The site on this DUF4783 domain-containing protein from Bacteroidales poses a problem of mixed chemistry. Its strands expose arginines, histidines and glutamines beside aromatic and aliphatic side chains, so a nanobody must cover the nonpolar surface without stranding the polar groups. All structures and binding changes here are computed predictions, not experimental observations.

Target: MKCTLKPENMKSKIMAVTWMFLLLATVAYSQDVVQETSNAFRTGDTAKLVQVMSDKVQIILNGQQQQLAKDAAGKKLSDFFSRNKPASFSVIHQSQKGTSGYMIGQLKTQSGDFRVHCLIASNANKNKITQIRIEKL

Starting nanobody: QVQLVESGGGLVQVGGSLRLSCVVSGSTFDYYLMGWYRQAPGKRREMVADITSDGVTFYAGSVKGRFTISRDNAKKTSYLQMNNVKPEDTGVYYCRLDGRNSYWGQGTQVTVSS

Computed backbone of the complex, before any changes:
Amino acid sequence: MKCTLKPENMKSKIMAVTWMFLLLATVAYSQDVVQETSNAFRTGDTAKLVQVMSDKVQIILNGQQQQLAKDAAGKKLSDFFSRNKPASFSVIHQSQKGTSGYMIGQLKTQSGDFRVHCLIASNANKNKITQIRIEKL
Amino acid sequence: QVQLVESGGGLVQVGGSLRLSCVVSGSTFDYYLMGWYRQAPGKRREMVADITSDGVTFYAGSVKGRFTISRDNAKKTSYLQMNNVKPEDTGVYYCRLDGRNSYWGQGTQVTVSS
């Protein structure tokens, strides 16, 4: 009795496994930016935030918005953290839709709690933050 | 290009109700967030309510339990139902969109009278 696997069955299983790894890789890639951003907010690490920003980023603090180069955005966030020292940060919601995504978190500080929204854009397999919005609760 | 048109503002008695609407025209942009802000004279513009494209809502503490945000994605419209209004709710109410770009409406006046 000869036990043989047909080539079509082997190709189909390899393609299914490949699709599964591709799906896992894309999910992990998206979560790396969310995780890095969450860690940065938790510790007030503006250098880490600048690393994940696009070259220009919209910063919105309590309804006042500016389009800034990422280094200038970093300085503005450093000032925010100096006045609002982080105690904790937790992700409440995140979503991805095509080449864009977002995360929403709650930032607890010594001077009050804030809701944080970050808009994430994917460009050439790099996820970058294009908007950070921080609103006092 | 993209325009936001607020409506429904006006005079309302303390304890009364008012419904604001914001209609988006000009594009089929993905709007992950639609929101309402307000500004009283001499004060900062403050967030009132936000709603994500999949229906997650957030409220300022001062309006929680009294105001309800909703959206109709097919009509590209957000709504702010204002119930049990108070004098401190007086101000200009602005619609906001966040997507690939961010937009503000022109604002609509809400005045709460005793």
């Amino acid at each position: 009795m000869k036990c043989t696997l047909k080539p079509e069955n082997m190709k189909s299983k390899i393609m299914a496994v490949t699709w599964m790894f591709l799906l896992l890789a894309t999910v992990a890639y998206s979560q790396d930016v969310v995780q890095e951003t969450s860690n940065a907010f938790r510790t007030g690490d503006t250098a880490k935030l600048v690393q994940v920003m696009s070259d220009k980023v919209q910063i919105i603090l309590n309804g006042q918005q500016q389009q800034l180069a990422k280094d200038a955005a970093g300085k503005k966030l450093s000032d925010f953290f100096s006045r609002n020292k982080p105690a904790s940060f937790s992700v409440i919601h995140q979503s991805q839709k095509g080449t864009s995504g977002y995360m929403i978190g709650q930032l607890k500080t010594q001077s009050g709690d804030f809701r944080v929204h970050c808009l994430i854009a994917s460009n050439a397999n790099k996820n970058k933050i294009t908007q950070i919005r921080i609103e006092k609760l | 290009q993209v325009q936001l048109v607020e409506s429904g503002g006006g005079l309302v008695q303390v304890g009364g109700s008012l419904r604001l609407s914001c209609v988006v025209s000009g594009s089929t942009f993905d709007y992950y967030l639609m929101g309402w802000y307000r500004q009283a004279p001499g004060k900062r513009r403050e967030m009132v309510a936000d709603i994500t494209s999949d229906g997650v809502t957030f409220y300022a503490g001062s309006v929680k339990g009294r105001f309800t945000i909703s959206r109709d994605n097919a009509k590209k419209t957000s709504y702010l139902q204002m119930n049990n209004v108070k004098p401190e709710d007086t101000g200009v109410y602005y619609c906001r969109l966040d997507g690939r770009n961010s937009y503000w409406g022109q604002g609509t006046q809400v005045t709460v009278s005793s």

Numbering is sequential along each chain, with no antibody scheme. Mutations are always in the nanobody, and the parent is the best design so far.

## Candidate 1: position 28

The p.Thr28Ile variant looks neither better nor worse than the parent in predicted binding, and is set aside. Neither side chain makes steady contact from this CDR1 position. The pose shifts, with nanobody Ser102 replacing Tyr37 as a hydrogen-bond partner of target Arg133.

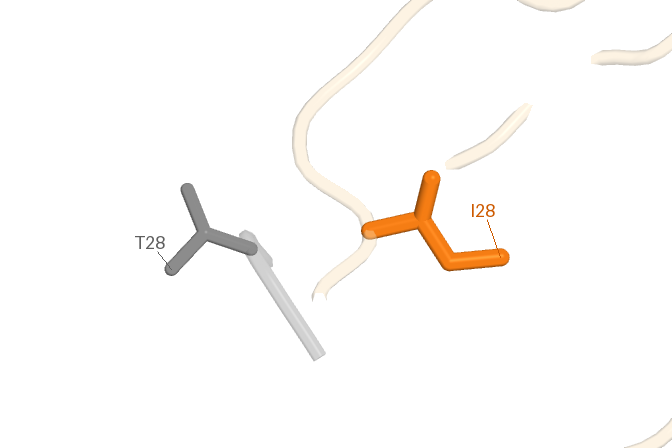
The p.Thr28Ile site, with old side chain gray and new orange; target residues, blue in these close-ups, are too distant to appear. Each close-up shows one of several predicted models, with close polar atoms joined by dashes; some don't hold up in repeat predictions, and the text doesn't count them.

## Candidate 2: CDR2 and CDR3

If p.Asp50Gln, p.Val56Gln, p.Arg96Asn and p.Asp98Ser are introduced, the predicted verdict is impairment, so the parent stays. The variant cannot be placed reliably. In the parent, Asp50 forms salt bridges with target Arg115 and Arg133, and Asp98 with Arg133. Neutralizing both plausibly hurts, although Val56 against target His93 and Arg96, hydrogen-bonded to target Gln65, change too.

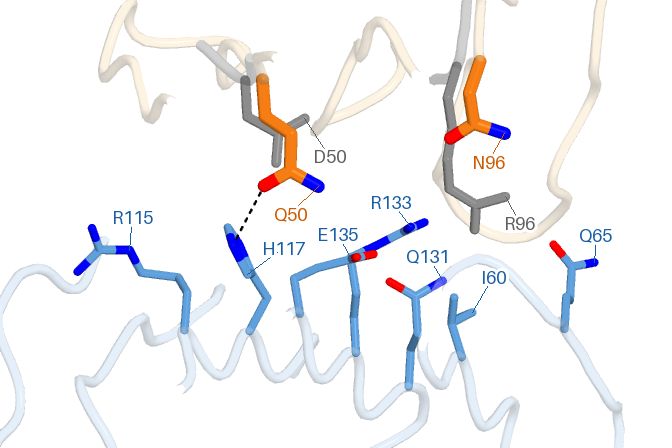
p.Asp50Gln and p.Arg96Asn near target Gln65, Arg115 and Arg133.

## Candidate 3: position 54

With p.Asp54Phe against the parent, the predicted advantage goes to the parent, which stays. Asp54 in CDR2 hydrogen-bonds to target His93 and Tyr102. A phenyl ring cannot reproduce those bonds, which may explain why no dependable pose emerges.

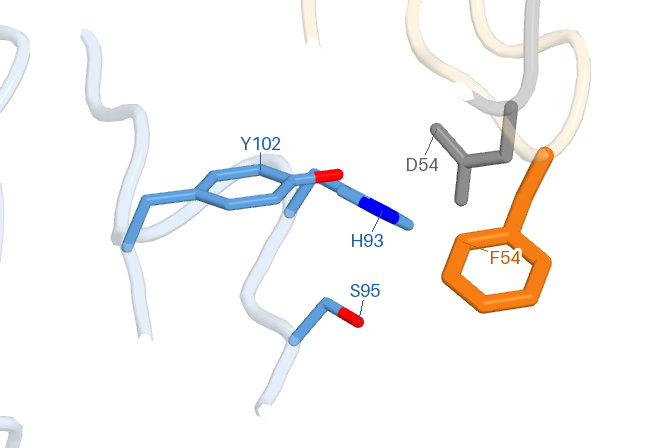
p.Asp54Phe beside target His93, Ser95 and Tyr102.

## Candidate 4: position 32

The p.Tyr32Thr variant looks like a better binder in the model and becomes the parent. In CDR1, tyrosine lies against target Tyr102 and Leu119, whereas threonine meets Gly101 and Tyr102. Removing the ring may let the nanobody settle differently: its Arg96 gains a hydrogen bond to target Gln58 and escapes the like charge of Arg133. Nanobody Arg100 reaches the backbone of target Ser122, while Tyr37 releases target Glu135.

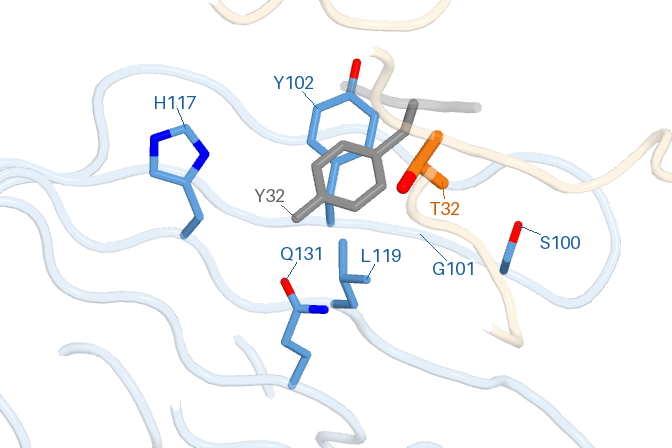
p.Tyr32Thr near target Gly101, Tyr102 and Leu119.

## Candidate 5: positions 58 and 59

Introducing p.Phe58Arg and p.Tyr59Arg brings severe predicted impairment, and neither is kept. In the parent's CDR2, Phe58 covers target Ile104, Arg115 and His117, while Tyr59 only grazes Arg115. The variant's placement is uncertain, but adding positive charge beside an arginine while removing aromatic packing is a likely cause.

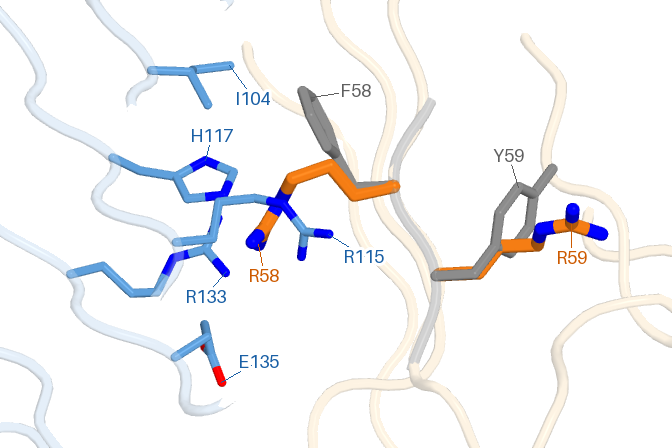
p.Phe58Arg and p.Tyr59Arg, overlaid on the parent's pose, near target Ile104, Arg115 and His117.

## Candidate 6: positions 32 and 96

Set p.Thr32Phe with p.Arg96Phe against the parent, and the prediction strongly favors keeping the parent. No trustworthy pose is found. Phenylalanine cannot make Arg96's hydrogen bonds to target Gln58 and Gln65, and a ring at 32 may crowd target Gly101. Either could be responsible.

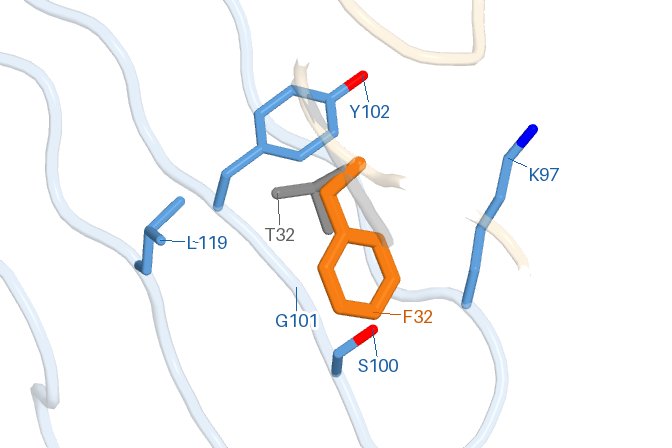
p.Thr32Phe, overlaid on the parent's pose, near target Gly101 and Tyr102.

## Candidate 7: position 30

The p.Asp30Leu variant looks like a worse binder by prediction and is dropped. Asp30 in CDR1 hydrogen-bonds to target Thr99, whereas leucine finds no steady partner and the pose changes. In this background, a polar contact seems to be surrendered for nothing.

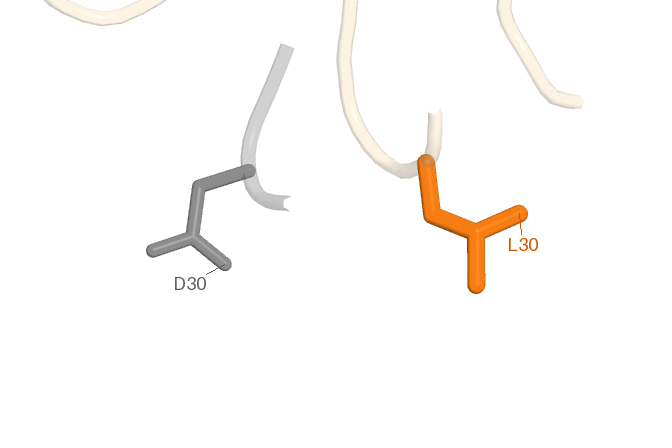
p.Asp30Leu, with the parent overlaid on the new pose and no target residue near enough to draw.

## Candidate 8: across the CDRs

If p.Thr32Leu, p.Asp50Phe, p.Asp54Tyr and p.Asp98Arg go in together, predicted binding is greatly impaired, and the parent stands. The variant has no reliable placement. It removes the acids serving target Arg133 (Asp50), His93 and Tyr102 (Asp54), and Gln131 (Asp98), and adds positive charge near a basic surface. That probably hurts, but says little about leucine at 32.

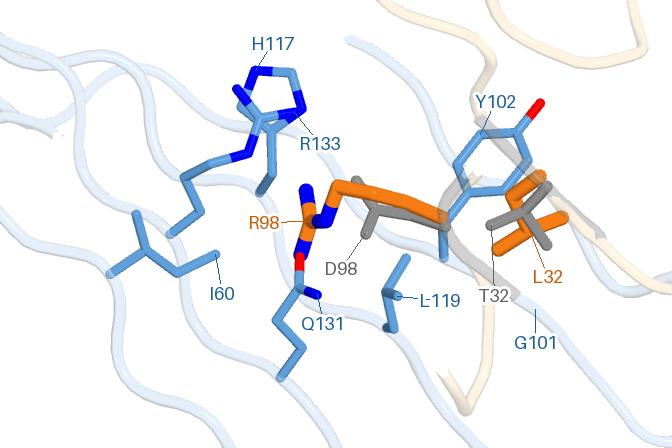
p.Asp98Arg and p.Thr32Leu, overlaid on the parent's pose, near target Tyr102, Gln131 and Arg133.

## Candidate 9: position 53

Comparing p.Ser53Asp with the parent, the predicted advantage lies with the variant, which is carried forward. Serine in CDR2 only brushes target Lys97 and Tyr102, while aspartate hydrogen-bonds to Tyr102. The carboxylate is a good acceptor for the phenolic hydroxyl, and the nearby lysine probably welcomes its charge.

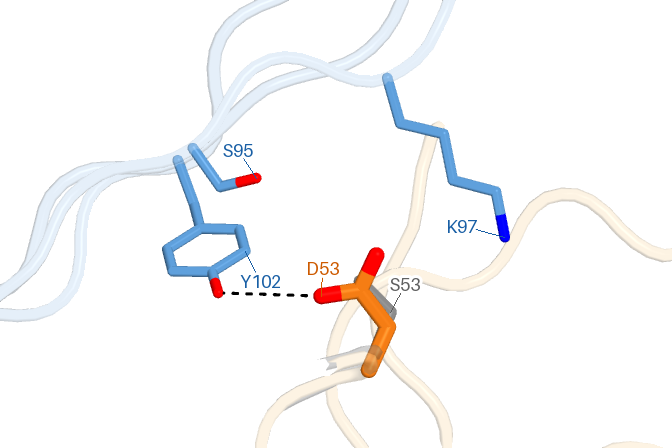
p.Ser53Asp beside target Ser95, Lys97 and Tyr102.

## Candidate 10: positions 56 and 58

The variant with p.Val56Tyr and p.Phe58Leu looks worse than the parent in modelled binding and is discarded. Tyr56 rests on target Ile92 and His93, where valine only skims His93. Leu58 keeps target Ile104 and Arg115 but loses Ile92, and nanobody Thr52 leaves target His93. Moving the ring from 58 to 56 seems a poor exchange, though the effects cannot be separated.

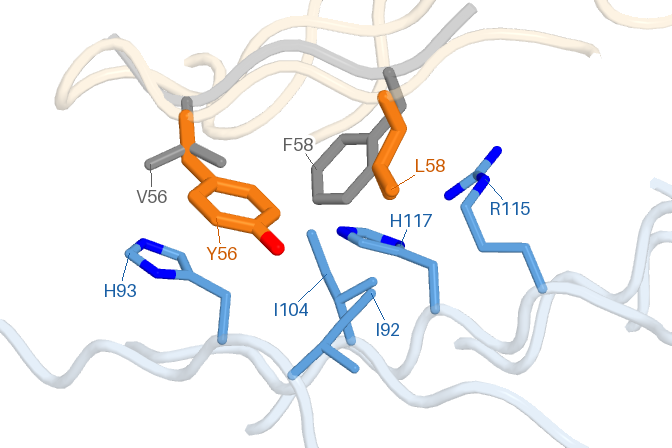
p.Phe58Leu and p.Val56Tyr against target Ile92, His93, Ile104 and Arg115.

## Candidate 11: positions 50, 54, 59 and 99

With p.Asp50Glu, p.Asp54Glu, p.Tyr59Phe and p.Gly99Asn, the computed verdict is major impairment, so the parent remains. Glu50 bonds to target Arg115 and His117 but abandons aspartate's salt bridge to Arg133. Glu54 retains target His93, and positions 59 and 99 stay marginal. Charge is conserved, so the longer reach at 50 is a suspect, though untested alone.

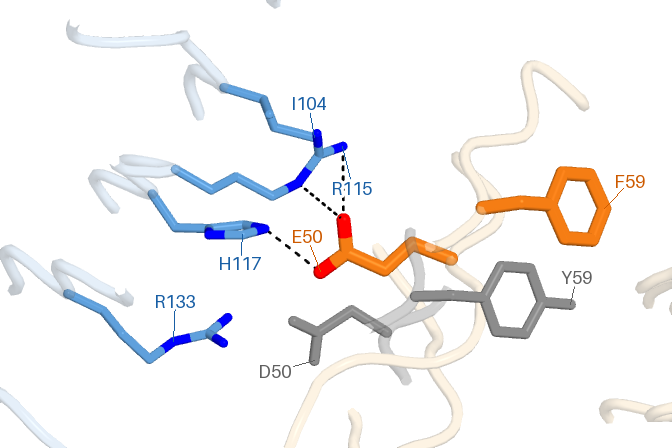
p.Asp50Glu and p.Tyr59Phe near target Arg115, His117 and Arg133.

## Candidate 12: positions 30 and 32

For p.Asp30Leu with p.Thr32Leu versus the parent, the predicted advantage goes to the variant, now the new parent. Asp30 has no steady partner by this stage, so replacing it probably costs less than before, and Leu30 leans on target Lys97. Where Thr32 only grazes target Tyr102, Leu32 spreads across Lys97, Ser100, Gly101 and Tyr102. Nonpolar side chains apparently suit this patch, but the credit belongs to the pair.

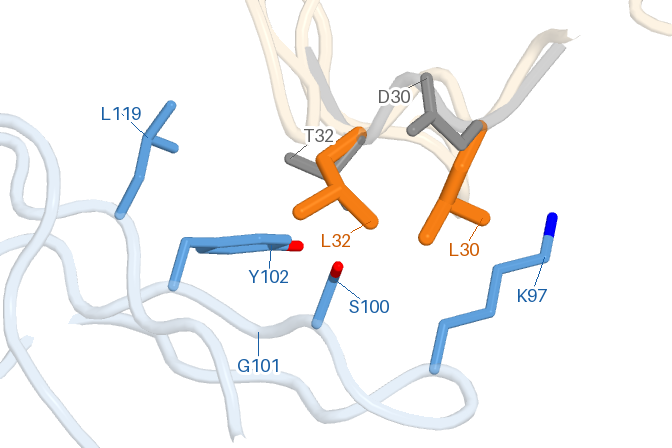
p.Thr32Leu and p.Asp30Leu near target Lys97, Ser100, Gly101 and Tyr102.

## Candidate 13: position 101

The p.Asn101Gly variant looks level with the parent in predicted binding and is not retained. Neither residue engages the target steadily from CDR3. Neighboring Arg100 loses its hydrogen bond to the backbone of target Ser122, apparently at little cost.

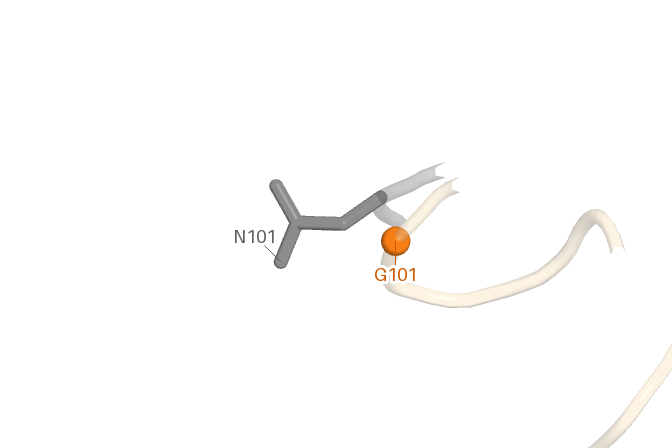
p.Asn101Gly, with no target residue close enough to show.

## Candidate 14: position 50

If p.Asp50Thr is introduced, the prediction is a large loss of binding, and the parent stays. Threonine touches target His117 but cannot replace the salt bridge to Arg133. This lone mutation suggests that the ion pair is central, consistent with the poor showing of every combination that replaces Asp50.

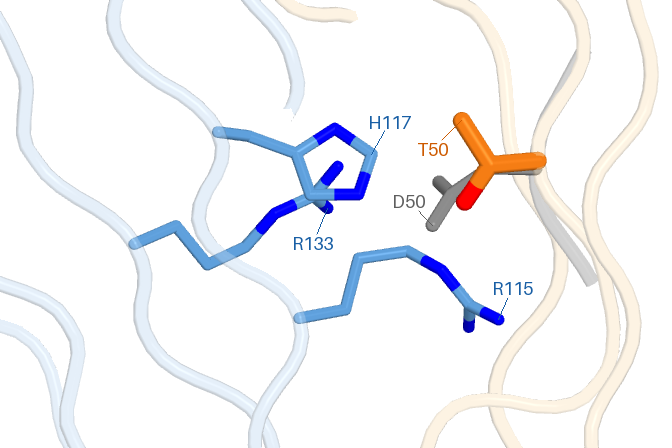
p.Asp50Thr near target Arg115, His117 and Arg133.

## Candidate 15: CDR1 and CDR2

Weighing p.Thr28Ser, p.Tyr31Met, p.Leu33Met and p.Thr52Leu against the parent, the predicted advantage falls to the variant, which is kept. Positions 28 and 31 have no steady contact before or after. Met33 meets target His117 instead of Tyr102, and Leu52 adds target Ile104 to threonine's partners, His93 and Tyr102. Fuller nonpolar packing may outweigh the loss of Leu30's contact with target Lys97 and Asp54's hydrogen bond to target His93, but no mutation is isolated.

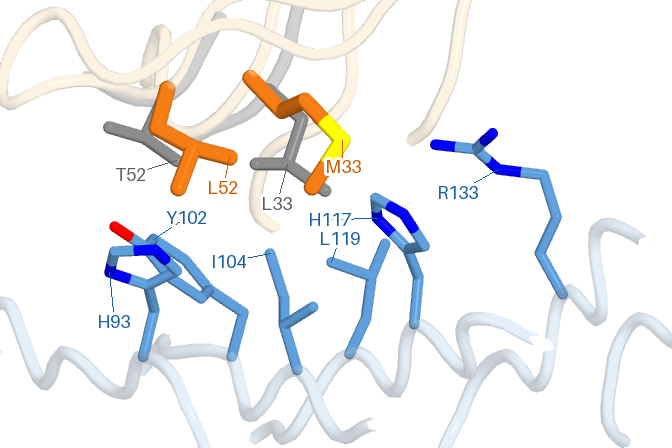
p.Thr52Leu and p.Leu33Met among target His93, Tyr102, Ile104 and His117.

## What the target asks for

Candidate 15 is the best overall, with a confidently modelled interface and far better predicted binding than the start.

Final nanobody: QVQLVESGGGLVQVGGSLRLSCVVSGSSFLMLMMGWYRQAPGKRREMVADILDDGVTFYAGSVKGRFTISRDNAKKTSYLQMNNVKPEDTGVYYCRLDGRNSYWGQGTQVTVSS

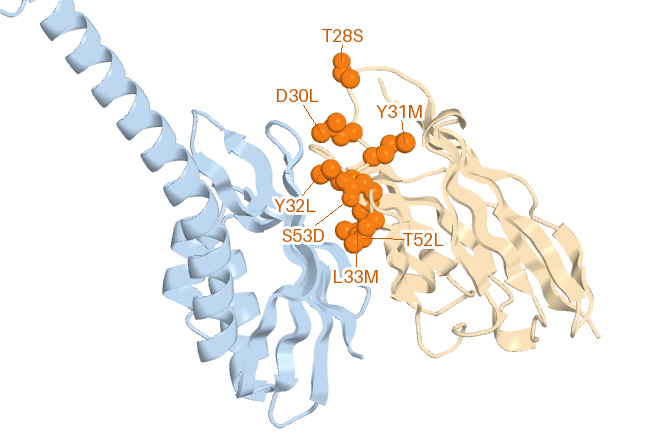
The final complex, target pale blue and nanobody pale orange, with side chains that differ from the start as orange spheres.

The predictions favor short acids at particular nanobody positions: Asp50 against target Arg133, and Asp53 against target Tyr102 and Lys97, with which it finally forms a salt bridge. They also favor nonpolar cover, with Leu32 over target Lys97, Ser100, Gly101 and Tyr102, Met33 on His117, Leu52 on His93, Tyr102 and Ile104, and aromatic Phe58 across Ile92, Ile104, Arg115 and His117. The evidence for these comes largely from combined mutations. In CDR3, polar Arg96, Asp98 and Ser102 satisfy the target's Gln58, Gln65 and Gln131.

The predictions argue against replacing Asp50, putting phenylalanine at 54 and, less directly, placing rings at 32 or new arginines near the target's own. Positions 28 and 101 seem to matter little, while leucine at 30 appears to depend on its surroundings.